The starting design is a 63-residue minibinder, modelled against a DUF7665 domain-containing protein from Burkholderiaceae.

Target: MATGVMTPDERAFRGDLRKAPFMLGELEGRWKLESLEWPNALIDVTARDGLPYRLRFDLTNYPAAPPTARLWSRVENAALAPGLFPRSITGSGRVKDVFRTDWMNGTALYLPCDRTALAGHESWLQQMPSKRWQPSVGITHYLELVHELLNCPDYAPPAGA

Starting design: MLTPEEREINALIREVVDEVRERIRRGGRPYKAAAVYRRLLDRYGDVMTPEERATVRRLIAAV

The predicted pose of the binder on its target:
């Protein structure tokens, strides 16, 4: 049953959607908010070949807590099949290291800014400080990291694409 | 008279236009500014003044 009052974390997230970095990303076609049913958001991120990849975020306690995200099927509205994950062009590399099918059954991106991935990898905060969650920047930080990855030379689409 | 929310959105639109112009000035890879400006009009034209909409249309034509 809805309370009729938006929680502070949802209010903070919706506020970030109305900031220039997020809006410009959408206007540039780099990402697009497809749905928001708190605490979950579906956001598509466009790879360099034009293929959109949907991320399903859990935004609980945003922005104090980092989000956690997994790949989501745009067609089935369910977890993305492992065969449809973005790949590293040579079989191993940056893209495969983040978009893991073998780790946690693919339920989270293997990134320092991801709440699920950071657990047990707290040394990443020292090793990769530019990739750690930045509450003051918010969702756009996560989206920039994913967009850069899907647009880097190592990116390849799923086999048969 | 614009509401406080509309003034905030209006200031944000100006910031976005300035950033697009900066990316054009920087050069490098082709930047599809016309598409960005057109989407800006499509999504936010209703909180622009007629003069602002005309300015964005001129920016599209100049790209």
């Amino acid at each position: 049953m809805a309370t009729g009052v938006m929680t502070p974390d949802e209010r903070a997230f919706r506020g970030d959607l109305r900031k220039a970095p997020f809006m410009l990303g959408e206007l540039e076609g780099r990402w697009k908010l497809e749905s928001l049913e708190w605490p979950n958001a579906l956001i598509d991120v466009t790879a360099r070949d034009g293929l959109p990849y949907r991320l399903r975020f859990d935004l609980t306690n945003y922005p104090a807590a980092p989000p956690t995200a997994r790949l989501w099927s745009r067609v089935e509205n369910a977890a993305l099949a492992p065969g449809l994950f973005p790949r590293s062009i040579t079989g191993s590399g940056r893209v495969k290291d983040v978009f893991r099918t073998d780790w946690m059954n693919g339920t989270a991106l293997y990134l320092p800014c991801d709440r699920t991935a950071l657990a047990g990898h707290e040394s990443w905060l020292q090793q990769m400080p530019s990739k750690r969650w930045q509450p003051s920047v918010g969702i756009t930080h996560y989206l920039e990291l994913v967009h850069e990855l899907l647009n880097c030379p190592d990116y390849a689409p799923p086999a048969g694409a | 008279m614009l509401t406080p929310e509309e003034r905030e959105i209006n200031a944000l639109i100006r910031e976005v236009v300035d950033e697009v112009r900066e990316r054009i000035r920087r050069g490098g890879r082709p930047y599809k500014a016309a598409a960005v400006y057109r989407r800006l009009l499509d999504r936010y034209g209703d909180v622009m003044t007629p003069e602002e909409r005309a300015t964005v249309r001129r920016l599209i034509a100049a790209v």

Two binder helices lie against a mostly helical stretch of the target. From the first, Leu12, Glu15, Val16 and Glu19 together cover the target's Arg18, Ala20, Met23 and Leu24. From the second, Val36, Arg39, Leu40 and Arg43 surround target Leu27, while Tyr44 meets Met23. Target Glu28 forms a salt bridge with binder Arg23 and a hydrogen bond with binder Tyr31.

All structures and outcomes here are computed, not measured. Each step alters the best design so far, called the parent.

## Step 1: Position 40

Changing leucine 40 to phenylalanine is predicted to weaken binding greatly. Leucine rests against target Leu27, whereas the variant has no reliable placement on the target. The rigid ring may be too bulky here.

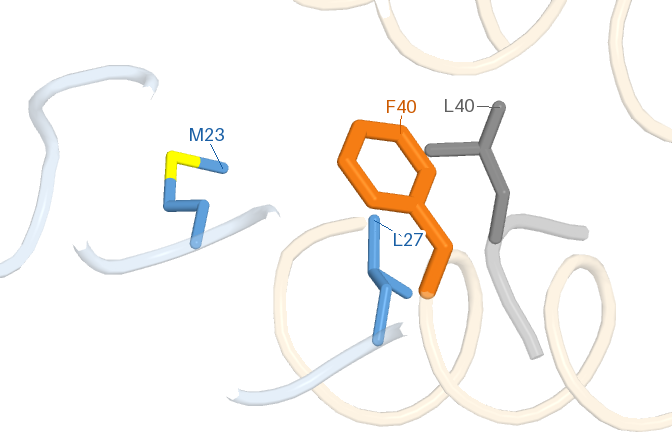
Leucine 40 to phenylalanine near target Met23 and Leu27, with the old side chain gray, the new one orange and target residues blue. These views use one predicted model apiece and draw its polar contacts as dashes; the discussion ignores those that don't recur across predictions.

## Step 2: Position 40

With leucine 40 changed to isoleucine, the binder is predicted to hold the target more firmly. Isoleucine keeps the Leu27 contact, and binder Ile13 now reaches target Met23. Branching nearer the backbone may give a better fit at the same size. This variant becomes the parent.

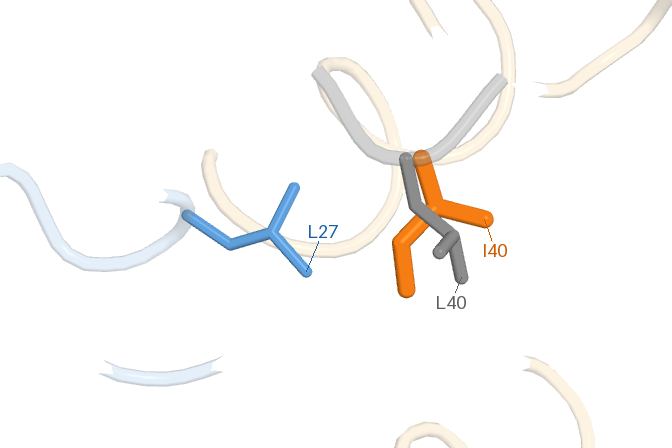
Leucine 40 to isoleucine beside target Leu27.

## Step 3: Positions 9 and 13

Changing isoleucine 9 to aspartate and isoleucine 13 to glutamate gives a far weaker predicted binder. Ile9 has no lasting target contact, but Ile13 touches Met23. The variant finds no clear pose, perhaps because acids suit these nonpolar positions poorly.

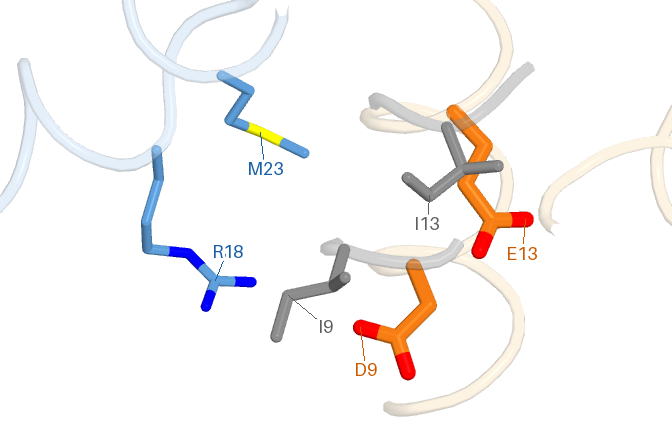
Isoleucine 9 to aspartate and isoleucine 13 to glutamate near target Arg18 and Met23.

## Step 4: Positions 9 and 20

Changing isoleucine 9 to methionine and valine 20 to isoleucine brings a large loss in computed affinity. The variant's placement is uncertain, yet of the original pair only Val20 even grazes the target, at Leu24. The contacts do not explain this result.

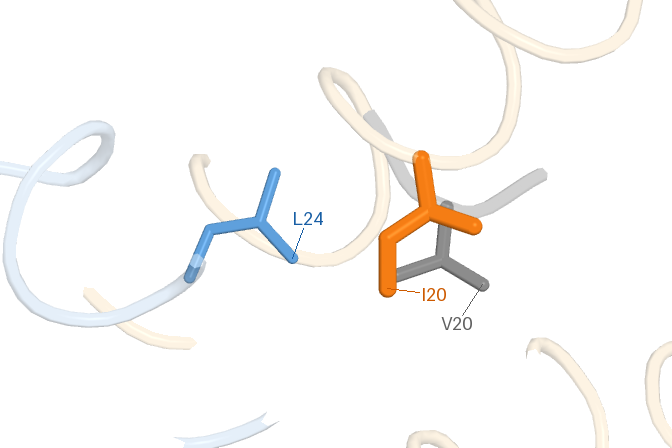
Valine 20 to isoleucine beside target Leu24.

## Step 5: Positions 23 and 39

When arginine 23 changes to tyrosine and arginine 39 to valine, much predicted affinity is lost. No dependable pose remains. Tyrosine cannot form Arg23's salt bridge with target Glu28, nor can valine's side chain supply Arg39's hydrogen bond to the Leu27 backbone. Either could matter.

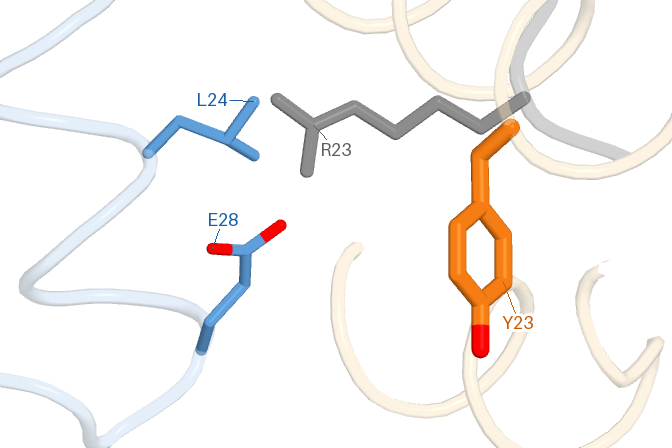
Arginine 23 to tyrosine, laid onto the parent's pose, with target Leu24 and Glu28.

## Step 6: Positions 15 and 40

Changing glutamate 15 to lysine and isoleucine 40 to alanine is predicted to be highly detrimental. The variant has no settled position. Lysine reverses the charge beside target Ala20, and alanine may leave a gap against Leu27.

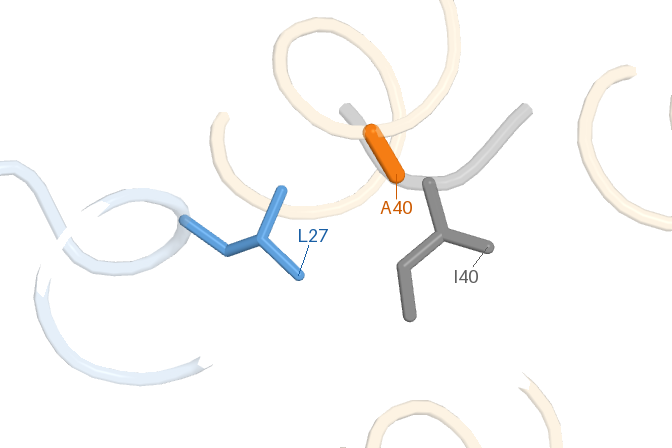
Isoleucine 40 to alanine beside target Leu27.

## Step 7: Positions 23 and 36

After changing arginine 23 to tyrosine and valine 36 to tryptophan, the target is expected to be bound far less well. No clear complex emerges. The salt-bridging arginine is again removed, and tryptophan may crowd the spot where valine meets target Leu27 and Glu28.

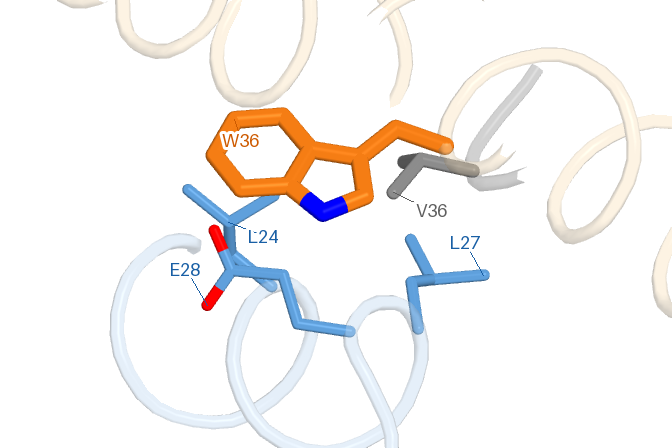
Valine 36 to tryptophan, laid onto the parent's pose, with target Leu24, Leu27 and Glu28.

## Step 8: Positions 15 and 39

With glutamate 15 changed to leucine and arginine 39 to methionine, the modelled hold is much weaker. The pose becomes uncertain. Nonpolar side chains replace an acid beside target Ala20 and a hydrogen-bond donor at Leu27, and their effects cannot be separated.

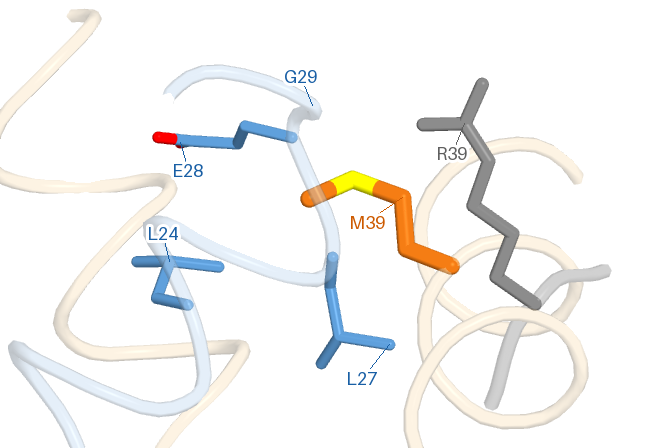
Arginine 39 to methionine, laid onto the parent's pose, with target Leu24, Leu27, Glu28 and Gly29.

## Step 9: Position 23

Changing arginine 23 to tyrosine alone gives a far weaker predicted binder. The variant lacks a reliable pose, suggesting that the salt bridge to target Glu28 anchors the complex. This change could account for steps 5 and 7, so they say little about the accompanying changes.

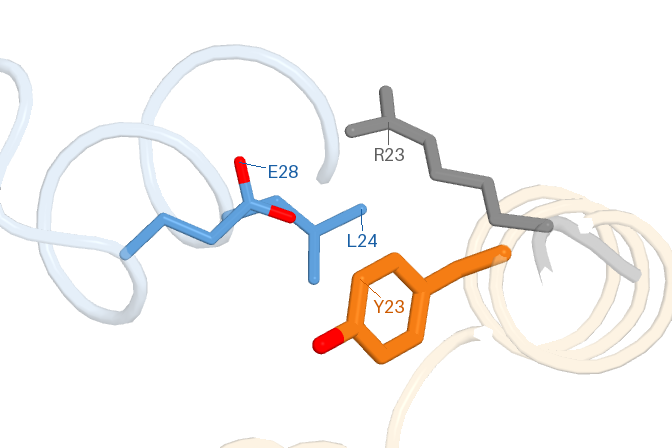
Arginine 23 to tyrosine beside target Leu24 and Glu28.

## Step 10: Positions 19 and 30

Changing glutamate 19 to leucine and proline 30 to arginine brings a gain in computed affinity. Glutamate touches only target Leu24, while leucine also reaches Ala20 and Pro21, plausibly suiting this nonpolar patch. Binder Tyr44 gains contact with Leu27, and Ile13 leaves Met23. Neither residue at loop position 30 makes steady target contact, though an indirect effect is possible. Both changes enter the new parent.

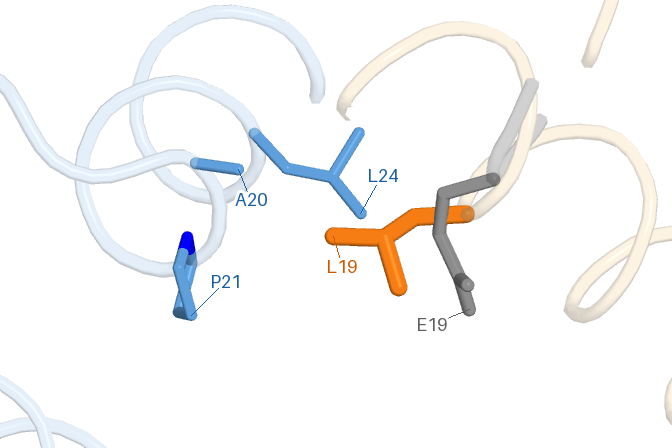
Glutamate 19 to leucine beside target Ala20, Pro21 and Leu24.

## Step 11: Positions 5 and 39

When glutamate 5 changes to tryptophan and arginine 39 to glycine, predicted affinity is essentially unaffected. Position 5 stays clear of the target. Glycine loses the hydrogen bond and only brushes Leu27, but binder Arg43 forms a salt bridge with target Glu26, which may compensate. The parent is retained.

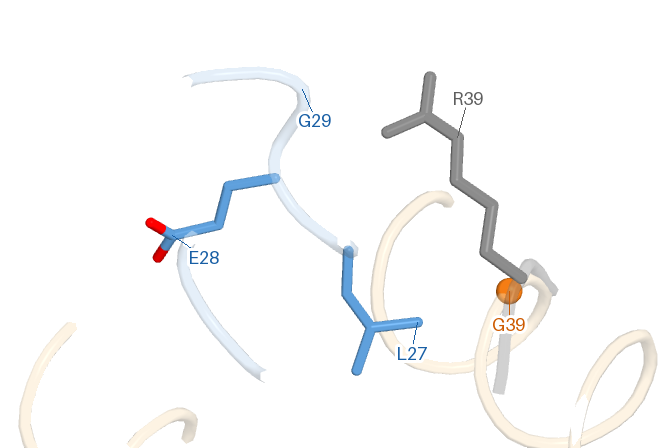
Arginine 39 to glycine near target Leu27, Glu28 and Gly29.

## Step 12: Positions 5 and 39

Changing both glutamate 5 and arginine 39 to glutamine is predicted to be roughly neutral. Gln5 makes no lasting contact, and Gln39 merely skims target Leu27. No new salt bridge appears this time, so Arg39's hydrogen bond seems dispensable. The parent stays.

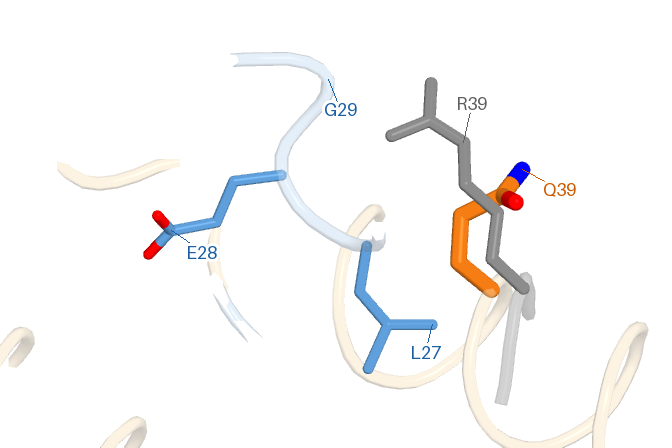
Arginine 39 to glutamine near target Leu27, Glu28 and Gly29.

## Step 13: Positions 12 and 44

After changing leucine 12 to aspartate and tyrosine 44 to phenylalanine, the target is expected to be bound less well. Leu12 lies against target Arg18, Lys19 and Met23, whereas aspartate only grazes Arg18, Ala20 and Met23. Phenylalanine keeps tyrosine's contacts with Met23 and Leu27. Lost packing at position 12 is the likelier cause, even though the acid has basic neighbours.

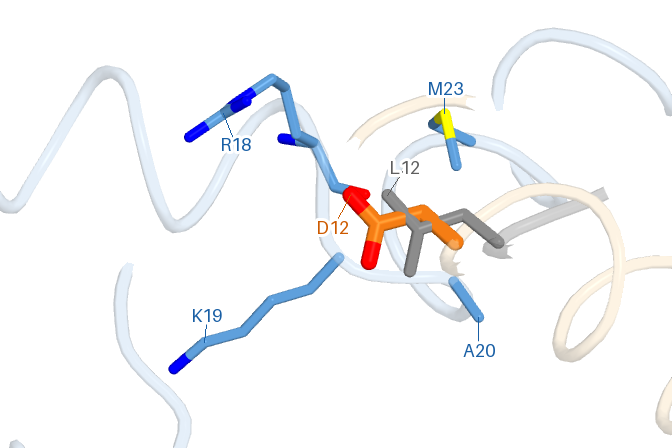
Leucine 12 to aspartate near target Arg18, Lys19, Ala20 and Met23.

## Step 14: Positions 19 and 44

With leucine 19 changed to glutamate and tyrosine 44 to phenylalanine, the modelled hold is much weaker. Glutamate keeps target Leu24 but loses Ala20 and Pro21, and Phe44 keeps Met23 but loses Leu27. A salt bridge from binder Arg43 to target Glu26 does not offset this. The result fits a preference for leucine at 19, without isolating it.

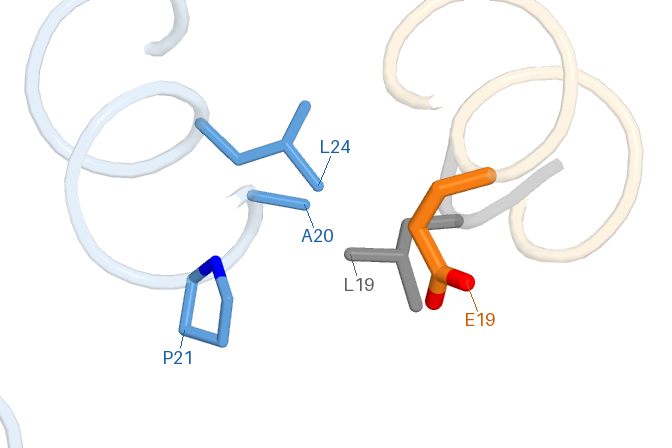
Leucine 19 to glutamate beside target Ala20, Pro21 and Leu24.

## Step 15: Position 15

Changing glutamate 15 to aspartate gives a binder predicted to be about equivalent. The shorter acid has only slight contact with target Ala20, so close packing here appears unnecessary. The parent is kept.

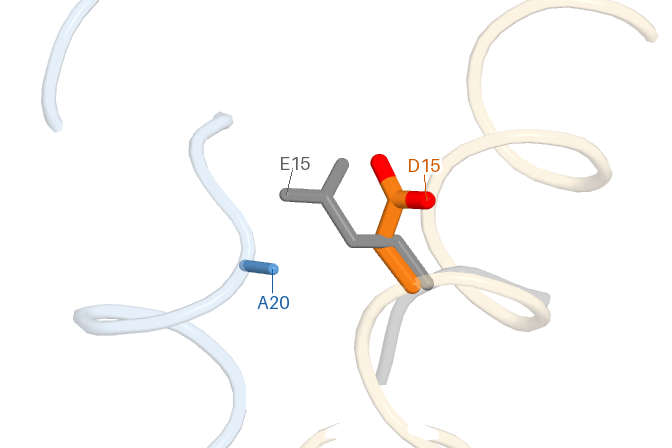
Glutamate 15 to aspartate beside target Ala20.

## Step 16: Positions 5 and 15

Changing glutamate 5 to arginine and glutamate 15 to leucine brings a large loss in computed affinity. The variant cannot be placed reliably. Position 5 has tolerated other changes, while Leu15, replacing the acid beside target Ala20, also appears in step 8. Losing that acid may matter, or added positive charge may oppose the target's basic residues.

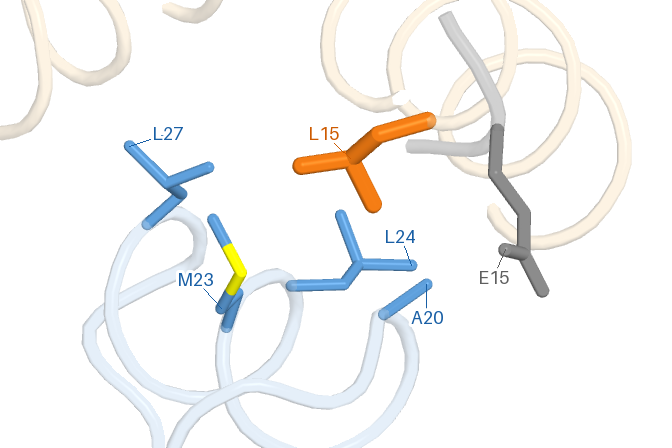
Glutamate 15 to leucine, laid onto the parent's pose, with target Ala20, Met23, Leu24 and Leu27.

## Step 17: Positions 12 and 23

When leucine 12 changes to aspartate and arginine 23 to tryptophan, much predicted affinity is lost. No clear pose survives. Tryptophan removes a like-charge approach to the target's Arg30, but also the Glu28 salt bridge, while aspartate probably gives up leucine's packing against target Arg18, Lys19 and Met23.

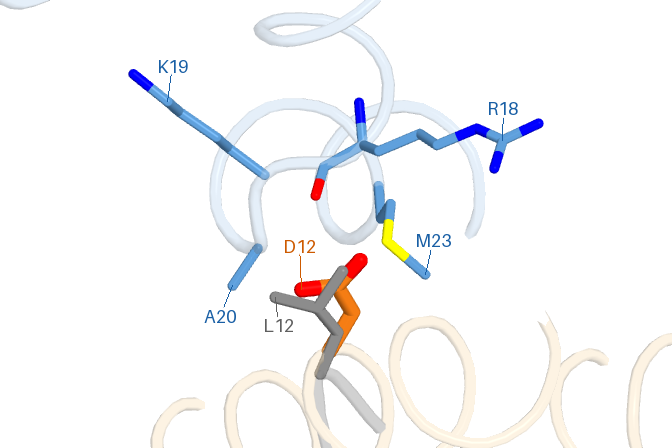
Leucine 12 to aspartate, laid onto the parent's pose, with target Arg18, Lys19, Ala20 and Met23.

## Step 18: Positions 36 and 43

Changing valine 36 to alanine and arginine 43 to lysine is predicted to be highly detrimental. Both original residues touch target Leu27, and Val36 also meets Glu28. The variant has no dependable placement, perhaps because smaller side chains leave Leu27 poorly covered.

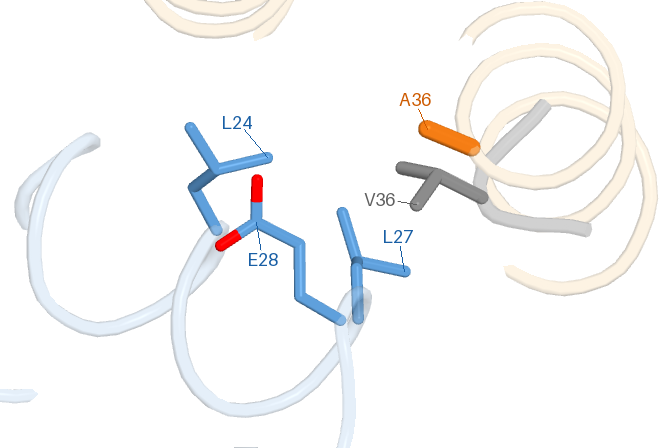
Valine 36 to alanine near target Leu24, Leu27 and Glu28.

## The final design

The best design is the parent from step 10, carrying Ile40, Leu19 and Arg30. It is predicted to bind far better than the starting design, with a confidently modelled interface.

Final sequence: MLTPEEREINALIREVVDLVRERIRRGGRRYKAAAVYRRILDRYGDVMTPEERATVRRLIAAV

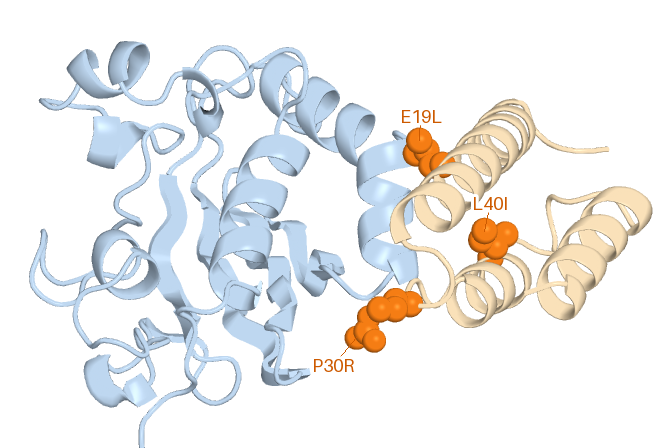
The final complex, with the target pale blue, the binder pale orange and side chains that differ from the start as orange spheres.

The predictions favor medium-sized aliphatic side chains along the target's nonpolar stripe: binder Leu12 against Met23, Val16 and Leu19 over Ala20 and Leu24, and Val36 and Ile40 against Leu27, flanked by Arg43 and Tyr44. They also favor Arg23 paired with target Glu28, supported by Tyr31, and an acid at binder position 15. Positions 5 and 39 allow some variety.

The clearest things to avoid are phenylalanine at 40 and tyrosine at 23, each predicted to be very costly alone. Paired changes also caution against acids at 12, 13 or 19, removing the acid at 15, and shrinking 36 or 40 to alanine.